Designing an antibody against a YgdI/YgdR family lipoprotein

A tyrosine on a strand, with acidic side chains nearby, is the landmark of this site on a YgdI/YgdR family lipoprotein from Zooshikellaceae. The binder is an antibody Fv. All structures and binding effects described here are computed predictions, not laboratory measurements.

Target sequence: MKQLFLVFSVAALLAGCSSPQVIKMKDGSTINTPDEVYFNEDTGFWEYEDTTGRLRTVNKDEIVTIDDL

Starting design: VH: QVQLVQSGAEVKKPGASVKVSCKGSGYNFKNSIIHWVRQAPGQRLEWIGEILVRYRSTKYNQKFKGRVTLTVDISASTAYMELSSLRSEDTAVYYCARHGLDGDDYYDAIWGQGTLVTVSS VL: DVVMTQSPLSLPVTPGEPASISCRSSQSLLDEYFPNVLNWYLQKPGQSPQLLIYGTSNRDSGVPDRFSGSGSGTDFTLKISRVEAEDVGVYYCMQRLDGSVTFGQGTKVEIK

H: and L: mark the binder's heavy and light chains, each numbered sequentially, and residues without a prefix are the target's. At the start, CDR-H2 faces Tyr38 and its acidic neighbours, CDR-H3 runs along Arg54 to Thr57, and CDR-L1 covers a patch around Pro34.

1. With H:R54Y and L:G99N, the design scores far below the start, which remains the working design. H:Arg54 in CDR-H2 lies against Asn40 and forms a salt bridge with Asp42, which neutral tyrosine cannot do. L:Gly99 in CDR-L3 has no consistent contact. The variant cannot be placed reliably, so its contacts are unknown.

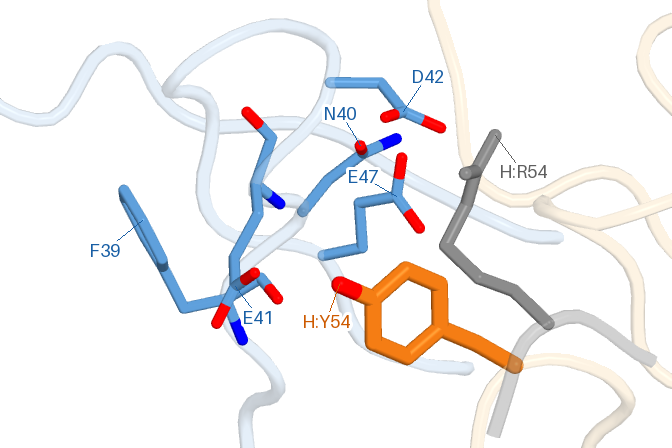
H:R54Y is overlaid on the earlier pose near Asn40 and Asp42, with the old side chain gray, the new one orange and target residues blue. Only one of the repeated predictions is pictured each time, with dashes for its possible hydrogen bonds; the text follows the consensus of the predictions, so the two can differ.

2. Pairing H:R54L with H:Y55T also scores far below the working design. H:Tyr55 rests on Tyr38 and Phe39 and hydrogen-bonds to Glu47. Threonine lacks that reach and leucine lacks arginine's charge, so either edit could hurt. No dependable pose emerges.

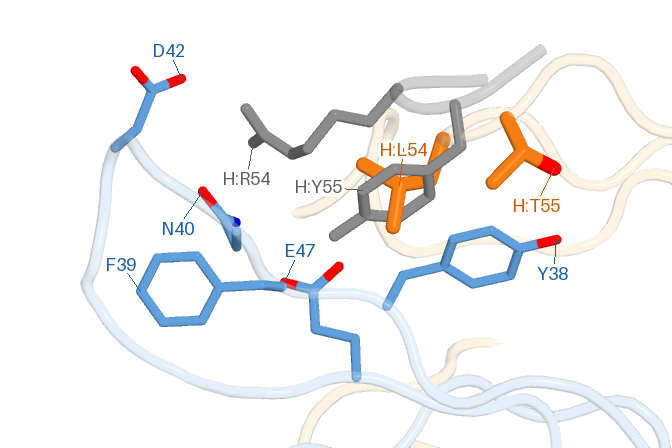
H:R54L and H:Y55T are overlaid on the earlier pose beside Tyr38, Asp42 and Glu47.

3. H:Y55L with L:D98N scores far below the working design. Leucine offers neither the ring that meets Tyr38 nor the hydroxyl for Glu47. The other edit alters L:Asp98, the CDR-L3 hydrogen-bond partner of Ser18, and with the pose uncertain, the effects cannot be separated.

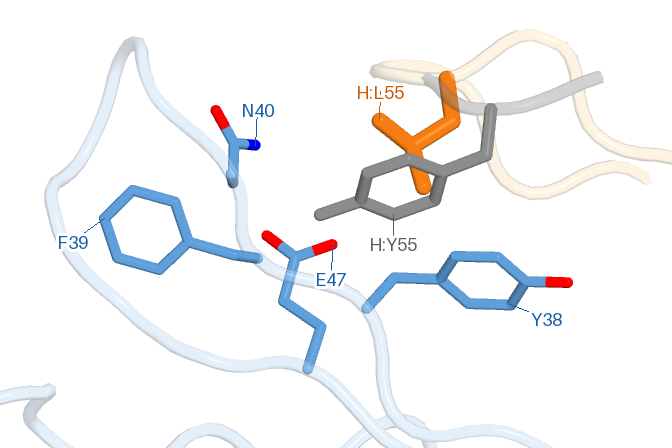
H:Y55L is shown with Tyr38, Phe39 and Glu47.

4. The design carrying H:R54Y and H:Y107H scores far below the working design, again without a trustworthy pose. H:Tyr107 in CDR-H3 only grazes the target's Arg54, so losing the charge opposite Asp42 is the more obvious suspect, though unproven.

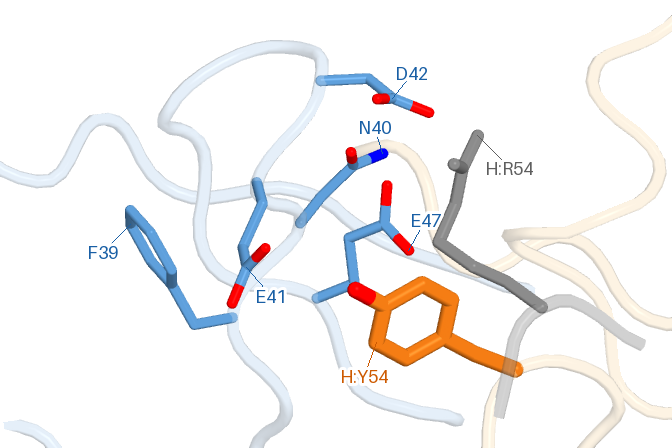
H:R54Y is laid onto the earlier pose near Asn40, Glu41 and Asp42.

5. H:S57R alone scores above the working design and replaces it. Serine at this CDR-H2 position hydrogen-bonds to Tyr38. Arginine lies against that ring and reaches Asp35 and Glu49 with salt bridges, while H:Leu52 gains contact with Leu55. A long, positive side chain appears to suit an aromatic surface bordered by acids.

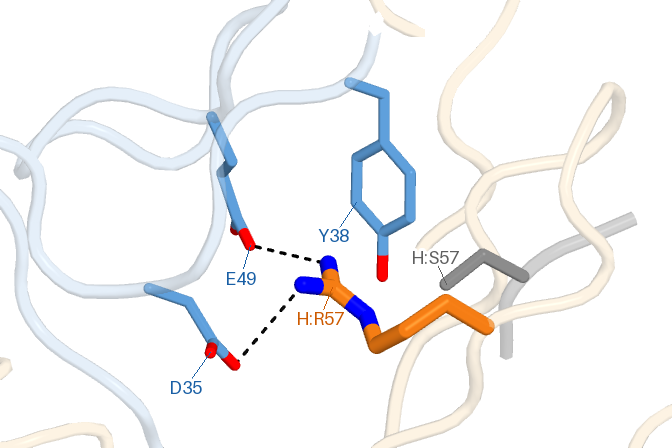
H:S57R is shown with Asp35, Tyr38 and Glu49.

6. Together, H:R54Y and L:D98T score below the new working design. H:Tyr54 touches Asn40 and Asp42 without a salt bridge, and L:Thr98 touches Ser18 without a hydrogen bond. H:Lys30 picks up Asp42, but H:Arg57 loses its bridge to Asp35. Simple packing seems a poor substitute for these polar pairings, although tyrosine at H:54 is evidently compatible with a modelled pose.

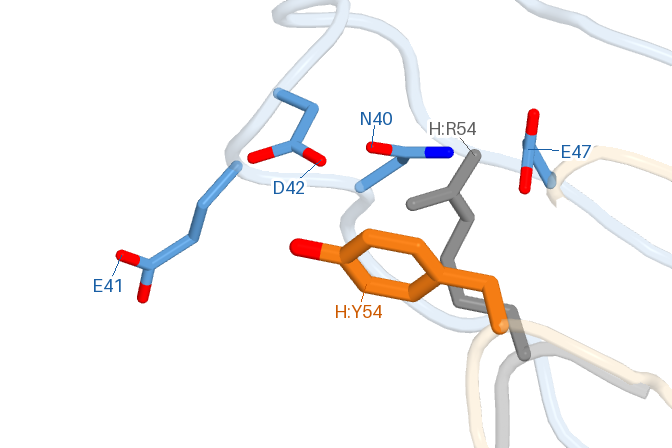
H:R54Y appears beside Asn40, Asp42 and Glu47.

7. H:H99Y with H:D102E scores above the working design, and both CDR-H3 edits are kept. Tyrosine lies against the target's Arg54 as histidine did. Glutamate retains the backbone bonds to Leu55 and Thr57, gives up other Thr57 contacts and adds a salt bridge to Arg56. Its extra reach plausibly helps, but neither edit is tested alone.

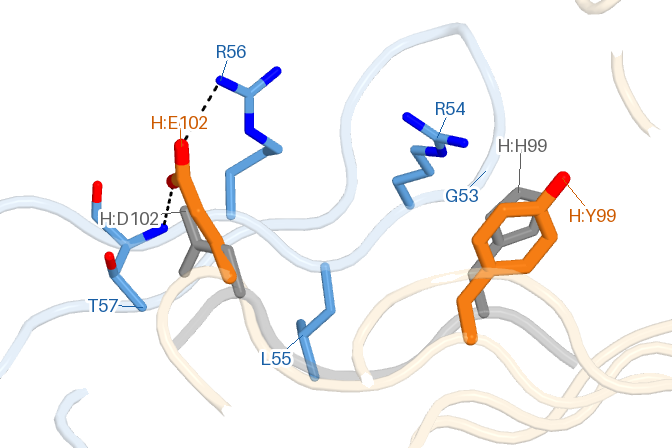
H:H99Y and H:D102E are shown along the stretch from Gly53 to Thr57.

8. Adding H:L52I and L:V37T gives a design that scores above the working design and takes its place. H:Ile52 keeps Leu55 but leaves Tyr38, and L:Thr37 in CDR-L1 only brushes Thr51, where valine packed. These local contacts do not explain the gain. Elsewhere, H:Lys59 takes over Glu49 from H:Arg57, and new hydrogen bonds may help: H:Arg57 to the Cys17 backbone and L:Asp98 to the Ser18 backbone.

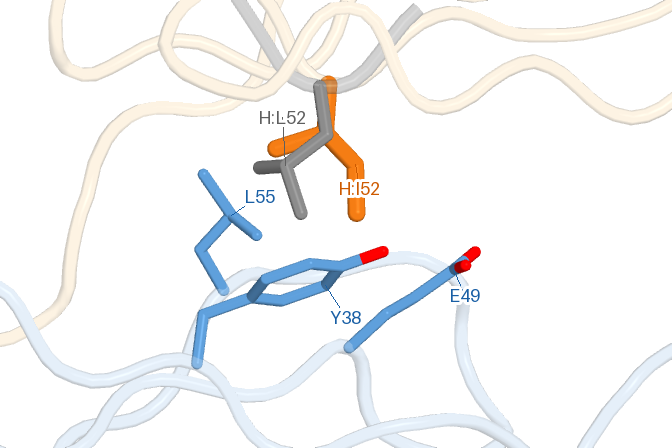
H:L52I is drawn with Tyr38, Glu49 and Leu55.

9. H:E102S plus L:F34W scores far below the working design. Serine preserves the backbone bonds but cannot form the Arg56 salt bridge. Tryptophan covers the same patch as phenylalanine, including Pro20, Pro34 and Leu69, while L:Asp98 loses Ser18. Lost charge, added bulk or both could be responsible.

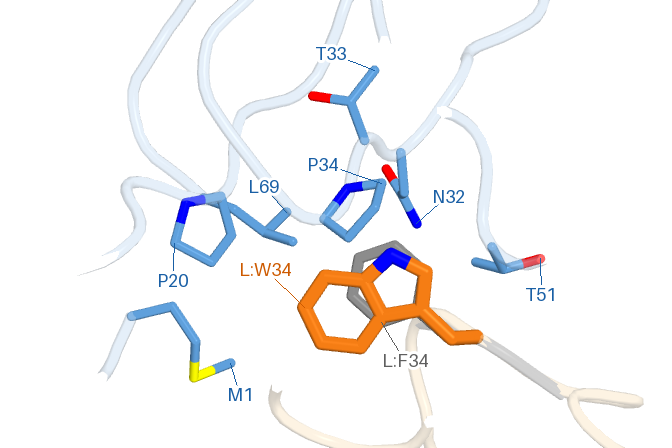
L:F34W is shown among Pro20, Asn32, Pro34, Thr51 and Leu69.

10. The single edit H:S32K scores below the working design. The CDR-H1 serine just reaches Leu55, whereas lysine finds no stable partner, and L:Asp98 loses its bond to the Ser18 backbone. An unpaired charge may be costly here, but the contacts say little.

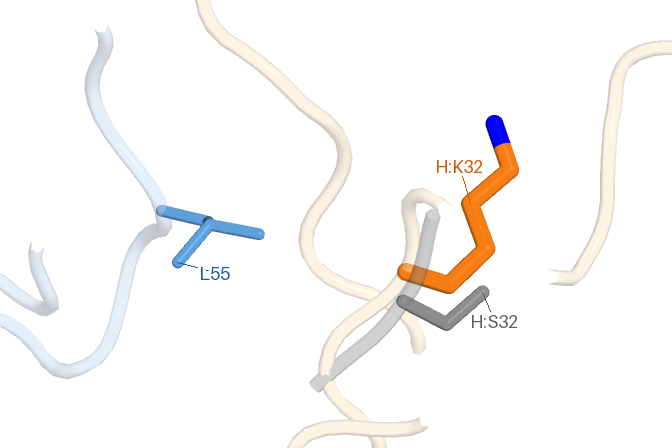
H:S32K is shown with Leu55.

11. With H:S32W and H:Y55R, the design scores far below the working design. Tryptophan merely skims Asp42 and Thr43, and arginine gives up tyrosine's packing against Tyr38 and its bond to Glu47. The pose shifts, and H:Glu102 loses its backbone pairing with Leu55. Nearby acids apparently do not guarantee that arginine will fit, though the bulky tryptophan may share the blame.

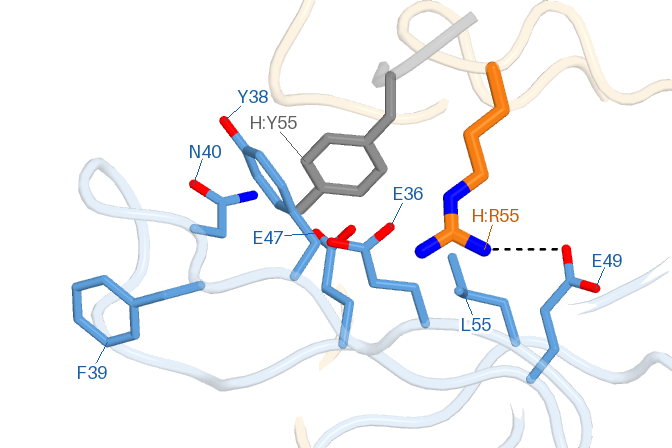
H:Y55R appears with Glu36, Tyr38, Glu47 and Glu49.

12. The combination of H:E50Y and H:L101W scores far below the working design. In CDR-H2, tyrosine replaces a like-charge approach to Glu49 with a hydrogen bond, which looks favorable. In CDR-H3, however, leucine fits against Glu47, Leu55 and Thr57, and tryptophan keeps only Leu55. H:Ile33 and H:His35 lose contacts too, suggesting that one or both large rings disturb the fit.

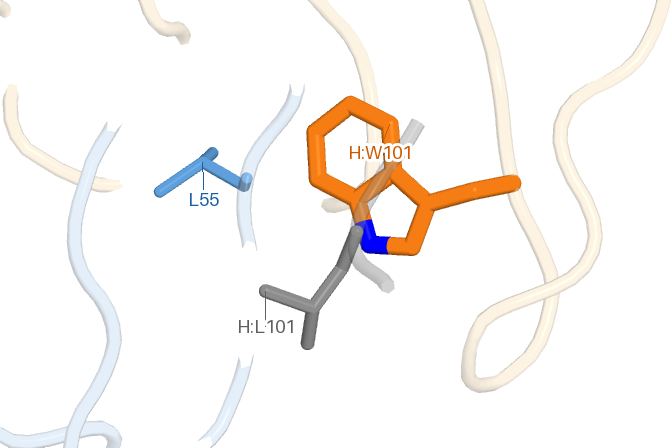
H:L101W is shown beside Leu55, with the old binder laid onto the new pose.

13. H:E50N with H:R57K scores about level with the working design and is not kept. Asparagine hydrogen-bonds to Glu49, removing the like-charge pairing. Lysine retains Asp35 and Tyr38 and adds a salt bridge to Glu36, but the bonds to the Cys17 and Ser18 backbones disappear. Gains and losses may cancel.

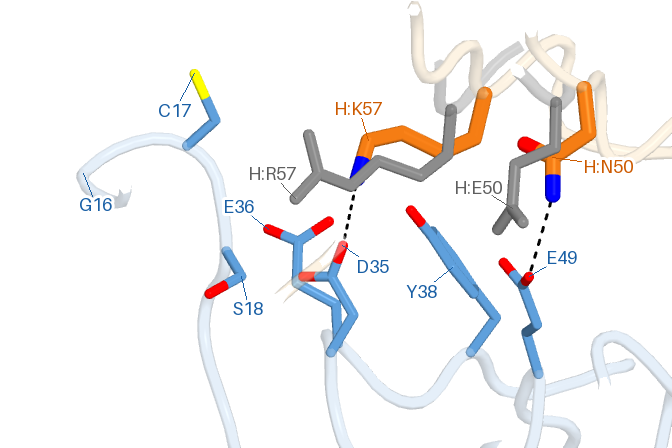
H:E50N and H:R57K are drawn with Cys17, Asp35, Glu36, Tyr38 and Glu49.

14. L:Y33F scores about the same as the working design, which stays. The backbone hydrogen bond to Asn32 survives, while contact with Leu69 goes. Neither that contact nor the tyrosine hydroxyl seems to add much to predicted binding.

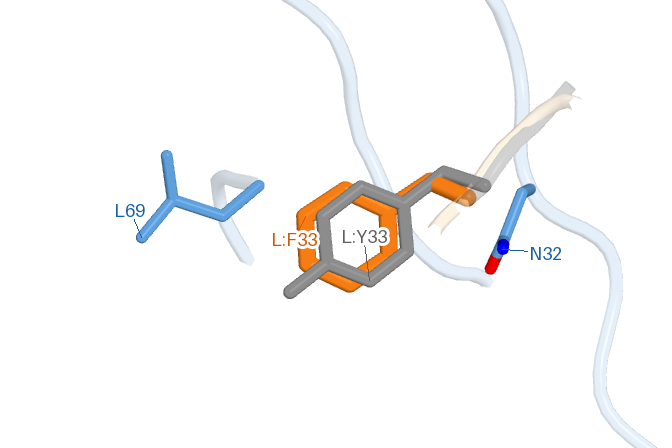
L:Y33F is shown with Asn32 and Leu69.

15. A design with H:Y99T and L:G55N scores on a par with the working design and is set aside. Threonine still touches Arg54 and bonds to the Gly53 backbone. In CDR-L2, asparagine bonds to Thr51 where glycine had no steady partner. H:Ile52, L:Tyr33 and L:Phe34 lose contacts, perhaps offsetting the new bonds.

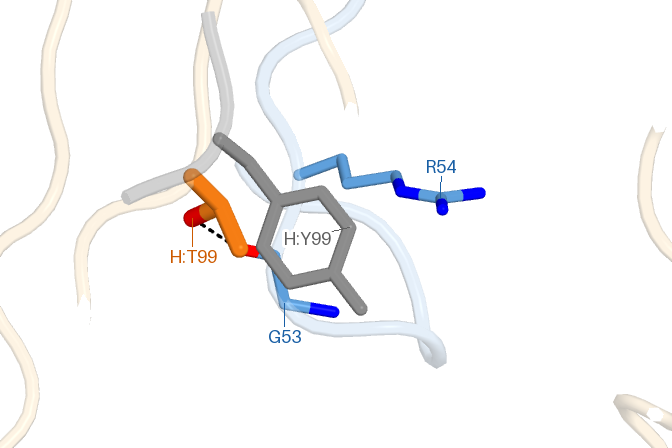
H:Y99T appears beside Gly53 and Arg54.

16. H:R57S and H:E102D, which restore two starting residues, score below the working design. The shorter side chains still contact Tyr38 and Arg56, respectively, but the salt bridges they inherited to Asp35 and Arg56 are gone, along with the Cys17 bond. This supports a role for charges with long reach, without showing which position matters more.

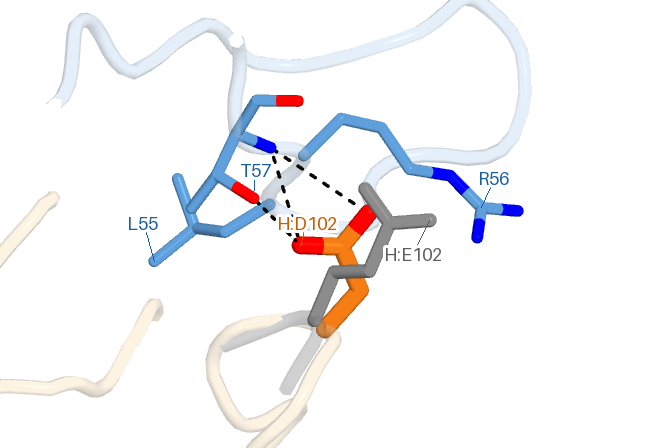
H:E102D is shown with Leu55, Arg56 and Thr57.

The best overall is design 8, carrying H:L52I, H:S57R, H:H99Y, H:D102E and L:V37T. It scores far above the start, and its interface is predicted with confidence.

Final design: VH: QVQLVQSGAEVKKPGASVKVSCKGSGYNFKNSIIHWVRQAPGQRLEWIGEIIVRYRRTKYNQKFKGRVTLTVDISASTAYMELSSLRSEDTAVYYCARYGLEGDDYYDAIWGQGTLVTVSS VL: DVVMTQSPLSLPVTPGEPASISCRSSQSLLDEYFPNTLNWYLQKPGQSPQLLIYGTSNRDSGVPDRFSGSGSGTDFTLKISRVEAEDVGVYYCMQRLDGSVTFGQGTKVEIK

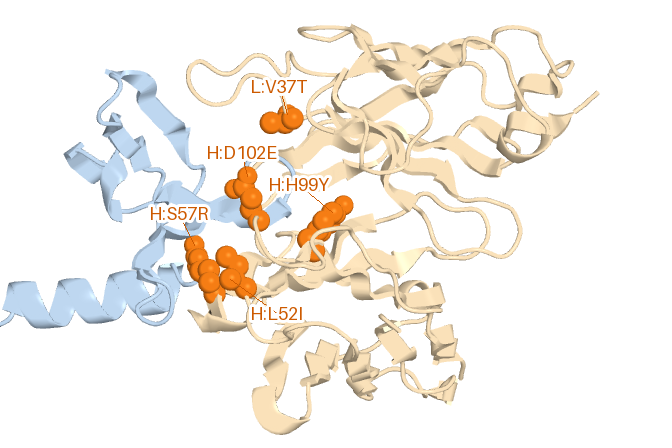
The final complex has the target in pale blue, the binder in pale orange and the changed side chains as orange spheres.

Against this target, the predictions favor long, complementary charges: arginine at H:54 for Asp42, arginine or possibly lysine at H:57 for Asp35, and glutamate at H:102 for Arg56. Of the retained edits, only H:S57R is tested alone. The favored packing comes from H:Tyr55 against Tyr38, medium-sized aliphatic residues at H:52 and H:101 around Leu55, and L:Phe34 on the proline patch, with L:Asp98 hydrogen-bonding to Ser18. L:33 and perhaps H:99 tolerate change. The predictions disfavor lysine at H:32 and, on the evidence of paired edits, removing the charge at H:54 or H:102, replacing H:Tyr55, or putting tryptophan at H:32, H:101 or L:34.